The target is dihydroneopterin aldolase from Haemophilus influenzae.

Target sequence (residues named without a prefix): MDRVFIEELTVFAQIGVYDWEQQIKQKLVFDLEMAWDCKQAAETDDVVYCLNYAEVSQAIIDYVESKPFLLIERVAYEVADLLESRYQLQGLKIKLSKPKAVAQARNVGVLIVRGCLK

Starting antibody Fv (heavy chain H: and light chain L:, each numbered sequentially): VH: EVQLVQSGAEVKKPGESLKISCKGSGYTFTKYFVGWVRQMPGKGLEWMGDIIPKGSLLTYSEKFKVQVTISADKSISTAYLQWSSLKASDTAMYYCARPGLNPGGLLPGILAYWGQGTLVTVSS VL: DIVMTQTPLSLSVTPGQPASISCRSSQSLQDDLGLNSLHWYLQKPGQSPQLLIYKASYRYSGVPDRFSGSGSGTDFTLKISRVEAEDVGVYYCSQNRFLKITFGQGTKVEIK

The predicted pose of the binder on its target:
Amino acid sequence: MDRVFIEELTVFAQIGVYDWEQQIKQKLVFDLEMAWDCKQAAETDDVVYCLNYAEVSQAIIDYVESKPFLLIERVAYEVADLLESRYQLQGLKIKLSKPKAVAQARNVGVLIVRGCLK
Amino acid sequence: EVQLVQSGAEVKKPGESLKISCKGSGYTFTKYFVGWVRQMPGKGLEWMGDIIPKGSLLTYSEKFKVQVTISADKSISTAYLQWSSLKASDTAMYYCARPGLNPGGLLPGILAYWGQGTLVTVSS
Amino acid sequence: DIVMTQTPLSLSVTPGQPASISCRSSQSLQDDLGLNSLHWYLQKPGQSPQLLIYKASYRYSGVPDRFSGSGSGTDFTLKISRVEAEDVGVYYCSQNRFLKITFGQGTKVEIK
Repeated sequence: MDRVFIEELTVFAQIGVYDWEQQIKQKLVFDLEMAWDCKQAAETDDVVYCLNYAEVSQAIIDYVESKPFLLIERVAYEVADLLESRYQLQGLKIKLSKPKAVAQARNVGVLIVRGCLK
Repeated sequence: EVQLVQSGAEVKKPGESLKISCKGSGYTFTKYFVGWVRQMPGKGLEWMGDIIPKGSLLTYSEKFKVQVTISADKSISTAYLQWSSLKASDTAMYYCARPGLNPGGLLPGILAYWGQGTLVTVSS
Repeated sequence: DIVMTQTPLSLSVTPGQPASISCRSSQSLQDDLGLNSLHWYLQKPGQSPQLLIYKASYRYSGVPDRFSGSGSGTDFTLKISRVEAEDVGVYYCSQNRFLKITFGQGTKVEIK
């Protein structure tokens, strides 16, 4: 099953449970895998048949930066719902990282899996 | 066949509340956003906002963000547009619309299926 | 918000002659894959809008081939090669580059 992926998509979000976190923008990093049959794009060589990863990336940035969040779990679930609906994805894997959330850890985050990529 | 059927015309007075509806059929309602578009008499189209019924994810035009509430009831495949206090300037035709399909998938954010419109008249 | 500006706002055309409508955006509608998030609609008198052209140049299902779209970035054109009586109505360009949608003011096309 073919997949389209996006690695290290960086957004700056209002995220966290503490009041000081809601006063700043913090880095969140997305790594995505999306189930997509690439056959028609490959056969036609026409970008209109691609899963448009430029649009996907922009949609994530616009959505996450448009409003405050408390939990990265909420961000990941809402982004999953957004992408599944806009692109009719049959399967989706999102790794959402909040670097520097724990000083002793290089990275912390959540990994969610939807549909046929489970 | 995809259909969006809107509630009937409304005649209201300023200050009254109103909730108009858009019922989707012929497709899985929770998989597609429903958008609302206003057309004032003799004027052009204005996008007001949309909702993804799964998770109730909302995107509003800044102009309309505080003027209306968009919602959905998944159990009856219906989206709503709601005012808490109507003004005469809310007199308009209101359309609901949904993204279309094409070979290779959905046309993301490209409104191809439209309801018939709900005329709202607000006057004394 | 991305502002969409159409010209002309009104157009009177002899049947069988070509027509051309321009749409300009305040920001580029072109993404990194070279696709333009610019779409064209027709609203016939008394009807809901109908999609004609998506992504600047692709005809939607059932749209006659006398309709064509072109352009890139900030400047776009809808052409009707031979205007027919059923083509009367108001034409709108629209963009959805960044989740939010805006429309042009509309171009009213009439038969003279």

All structures and binding effects described here are model predictions, not experimental measurements.

## Candidate 1

Three swaps come together: G to N at position H:55, L to Y at position L:33, and K to R at position L:55. Originally, H:G55 grazes D81, L:L33 rests against N52 and Y53, and L:K55 forms a salt bridge with E55.

The combination is predicted to weaken binding greatly, so the starting Fv remains the working design. H:N55 hydrogen-bonds to D81, L:Y33 bonds to the L51 backbone, and L:R55 keeps the salt bridge, but H:L57 loses its packing against D81 and L82. That loss may outweigh the new bonds, though no single swap can be blamed.

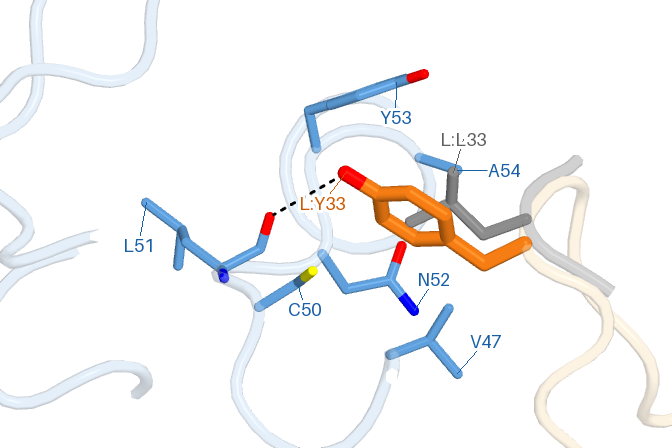
L to Y at position L:33 near L51, N52 and Y53, with the old side chain gray, the new one orange and target residues blue. Throughout, dashed lines are the polar contacts of just the one model drawn; the discussion ignores those that don't recur across predictions.

## Candidate 2

The swap is D to A at position L:32, where aspartate only brushes A54.

Predicted binding is essentially unchanged, and the working design stands. Alanine has the same glancing contact, suggesting that this side chain contributes little.

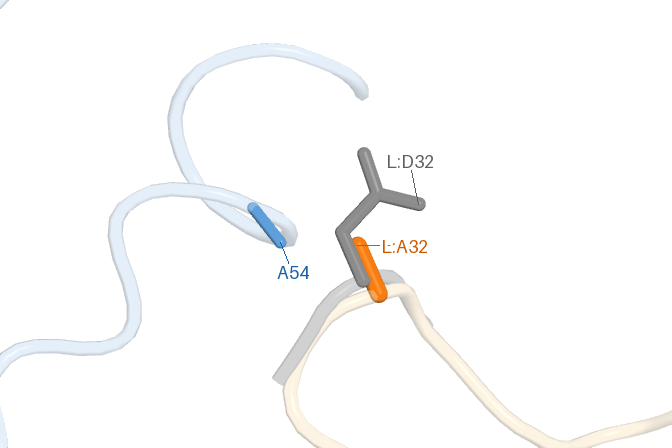
D to A at position L:32, beside A54.

## Candidate 3

Next is F to H at position L:98. The phenylalanine lies against Q58 and D62 on a target helix.

This candidate is predicted to bind more tightly and becomes the working design. Histidine preserves both contacts and adds a hydrogen bond to D62. A ring bearing nitrogens probably suits these polar neighbors better than a purely hydrocarbon one.

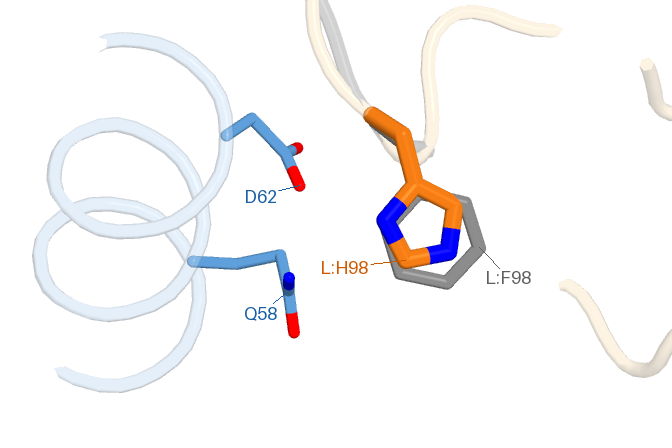
F to H at position L:98, with Q58 and D62.

## Candidate 4

This candidate combines G to K at position H:105, D to A at position L:32, and L to I at position L:33. The glycine skims Y49, the aspartate skims A54, and the leucine contacts N52 and Y53.

Together they are predicted to boost binding slightly, and all three are kept. H:K105 now packs against Y49, while the light-chain contacts persist. The added packing is a plausible cause, but this comparison cannot separate the swaps.

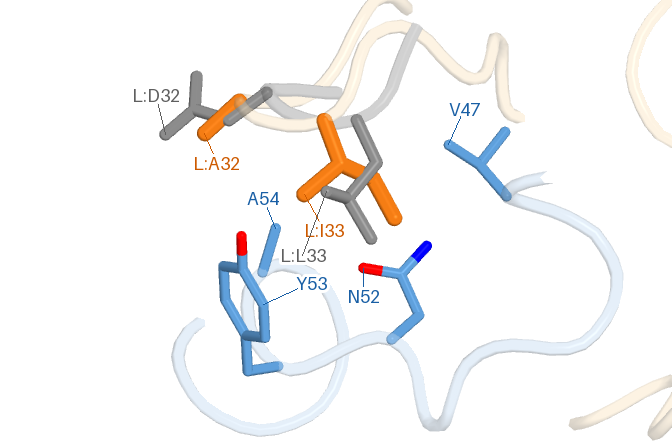
L to I at position L:33 and D to A at position L:32, near N52, Y53 and A54.

## Candidate 5

Swapping I to L at position L:33 restores the original residue where isoleucine meets N52 and Y53.

The model finds binding about equally likely, so isoleucine stays. Leucine touches the same pair. With the L:32 swap also neutral alone, H:105 becomes the likeliest source of the previous gain.

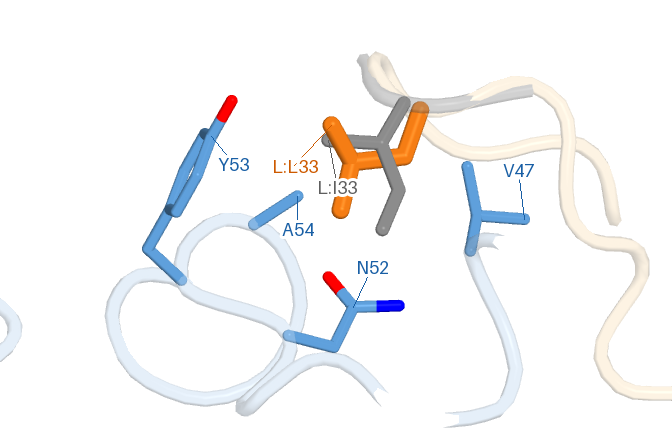
I to L at position L:33, beside N52 and Y53.

## Candidate 6

The swap is L to F at position H:57, whose leucine nestles among Y63, E78, D81 and L82.

Binding is predicted to weaken slightly, and leucine is retained. Phenylalanine keeps only Y63 and L82, and nearby H:K54 loses its salt bridge to D81. The rigid ring seems to fit these helices less well than a branched side chain.

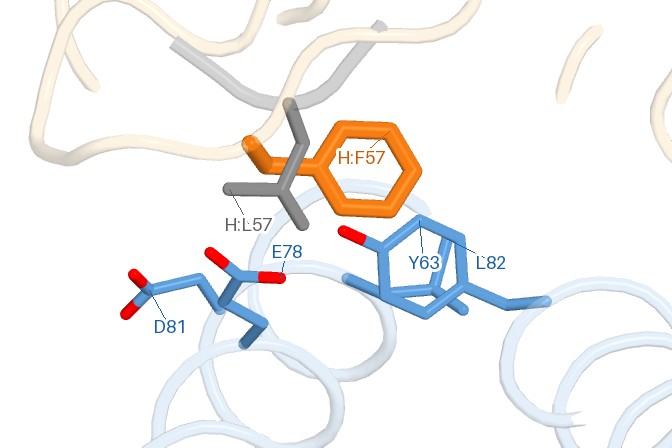
L to F at position H:57, among Y63, E78, D81 and L82.

## Candidate 7

Swapping F to Y at position H:33 adds a hydroxyl to a ring that leans on R86.

Predicted binding holds steady, and the swap is not adopted. Tyrosine also leans on R86, and its hydroxyl apparently finds no partner on the target.

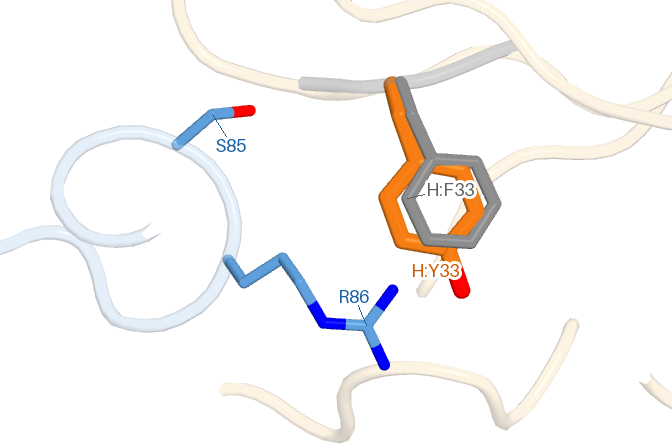
F to Y at position H:33, near S85 and R86.

## Candidate 8

The swaps are D to H at position L:31, I to W at position L:33, and L to E at position L:99. L:D31 hydrogen-bonds to N52 and touches A54, close to the like charge of E55. L:I33 contacts N52 and Y53, while L:L99 sits among A59, D62, Y63 and R86.

By the model, this candidate is far less likely to bind, and it is dropped. Its placement is too uncertain to assign contacts. Possible causes include removing the N52 bond, crowding L:33, and putting a negative charge beside D62.

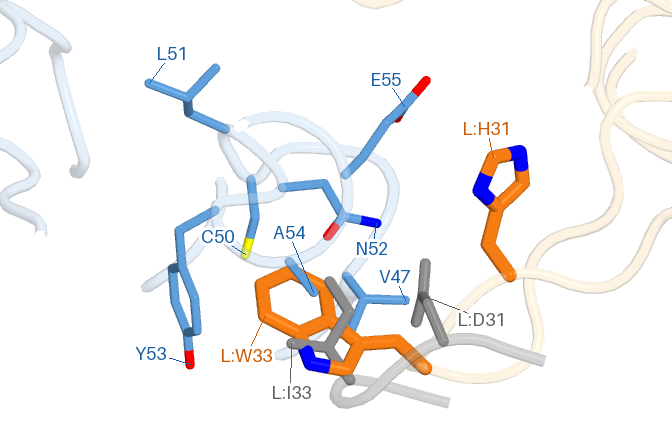
I to W at position L:33 and D to H at position L:31, near N52, Y53, A54 and E55.

## Candidate 9

In the third heavy-chain binding loop, L to P at position H:106 replaces a leucine touching W36 and Y87.

The swap is predicted to strengthen binding slightly and is carried forward. Proline keeps both aromatic partners. Elsewhere, a backbone hydrogen bond to S85 shifts from H:K31 to H:T30, and H:K54 loses its D81 salt bridge. These contacts do not clearly explain the gain; proline may steady the loop.

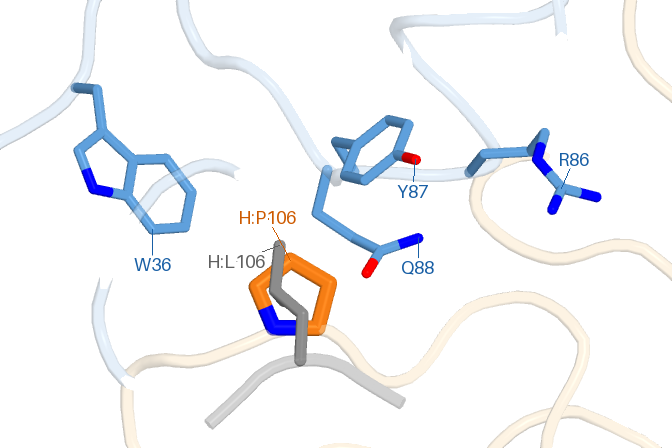
L to P at position H:106, with W36 and Y87.

## Candidate 10

Here I to Y at position L:33 is made alone, at the contact with N52 and Y53.

The candidate is predicted to bind more weakly, so isoleucine remains. Tyrosine additionally reaches V47 and C50 and hydrogen-bonds to the L51 backbone, but L:Y58 loses its bond to D46. A large ring may win local contacts at the expense of the surrounding fit.

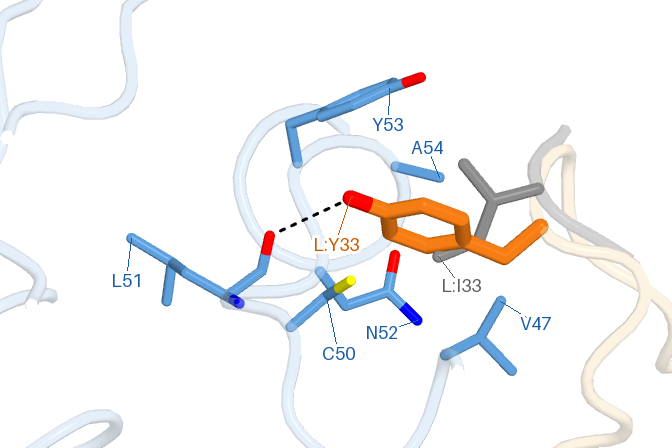
I to Y at position L:33, among V47, C50, L51, N52 and Y53.

## Candidate 11

Swapping I to N at position L:33 replaces the hydrocarbon against N52 and Y53 with an amide.

There is no appreciable change in predicted binding, and the working design is unaltered. Asparagine hydrogen-bonds to both residues and touches V47. Its bonds may only repay the cost of removing water from the amide.

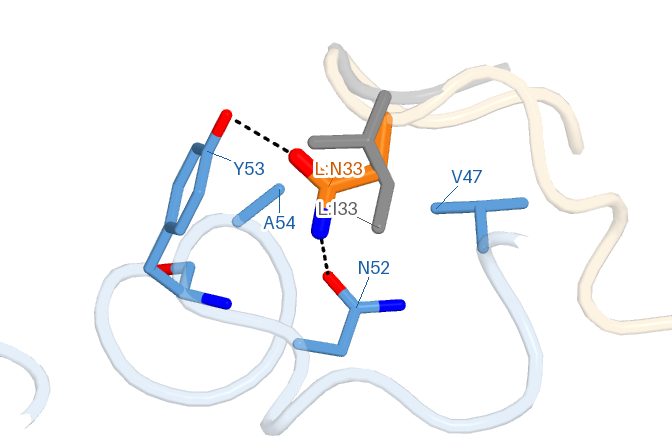
I to N at position L:33, near V47, N52 and Y53.

## Candidate 12

The swap is P to F at position H:106, where proline rests on W36 and Y87.

This is predicted to diminish binding, and proline stays. Phenylalanine contacts R86, Y87 and Q88 but leaves W36, while H:P108 loses R86. The bulkier residue probably changes how the loop sits.

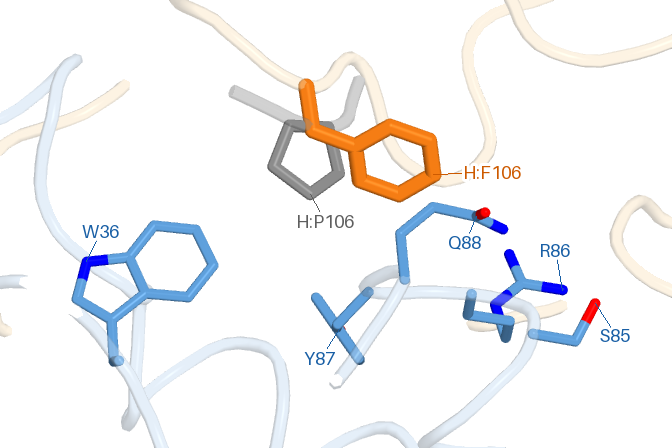
P to F at position H:106, with W36, R86, Y87 and Q88.

## Candidate 13

Swapping L to V at position L:35 shortens a side chain that touches V47.

Slightly tighter binding is predicted, and valine joins the working design. It still touches V47, although the salt bridge from L:K55 to E55 disappears. The contacts offer no clear explanation; a smaller residue may simply fit more easily.

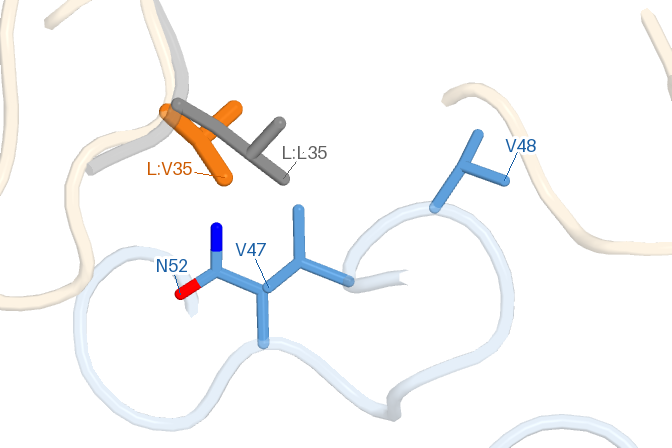
L to V at position L:35, near V47, V48 and N52.

## Candidate 14

The swap is K to I at position H:105. In the current working design, this lysine lies against W36.

Modelled binding stays about the same, so lysine is kept. Isoleucine instead meets V48 and Y49, suggesting that packing matters more here than positive charge.

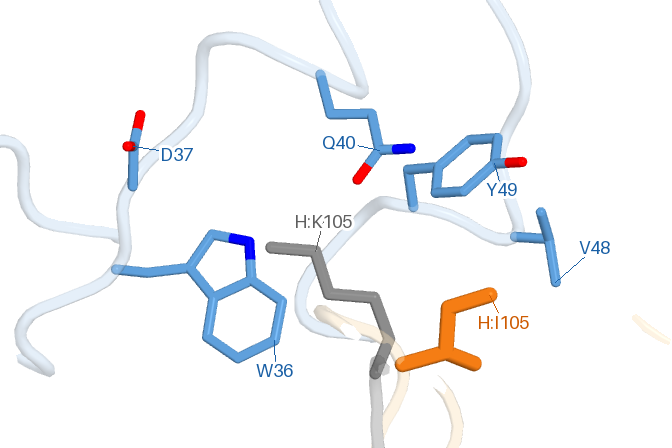
K to I at position H:105, near W36, V48 and Y49.

## What the target favors

Candidate 13 is the best overall and is predicted to bind far more tightly than the start. It carries H:K105, H:P106, L:A32, L:I33, L:V35 and L:H98.

Final sequence: VH: EVQLVQSGAEVKKPGESLKISCKGSGYTFTKYFVGWVRQMPGKGLEWMGDIIPKGSLLTYSEKFKVQVTISADKSISTAYLQWSSLKASDTAMYYCARPGLNPGKPLPGILAYWGQGTLVTVSS VL: DIVMTQTPLSLSVTPGQPASISCRSSQSLQDAIGVNSLHWYLQKPGQSPQLLIYKASYRYSGVPDRFSGSGSGTDFTLKISRVEAEDVGVYYCSQNRHLKITFGQGTKVEIK

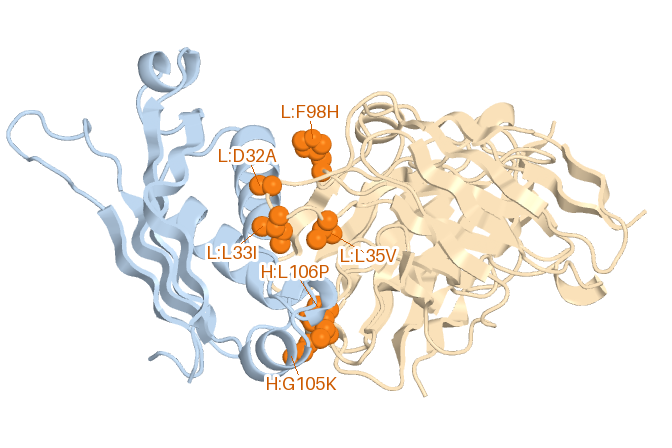
The final complex, with the target pale blue, the binder pale orange and side chains that differ from the start as orange spheres.

Against the target's helices, the predictions favor a polar ring at L:98, where histidine bonds to Q58 and D62 in the final model, and leucine over phenylalanine at H:57. L:L99 packs around Y63 and R86, while L:D31 and L:Y58 hydrogen-bond to N52 and D46, respectively, though none of these three is tested alone.

Around W36, Y49 and Y87, the model modestly prefers proline at H:106 and, apparently, a side chain able to pack at H:105. Near V47, N52 and Y53, it favors moderate size: valine at L:35, and isoleucine, leucine or asparagine at L:33.

The predictions argue against aromatic bulk at L:33, H:106 and, more mildly, H:57. An acid at L:99 is suspect, but appears only in combination. Extra contacts seem to help only when the surrounding fit survives.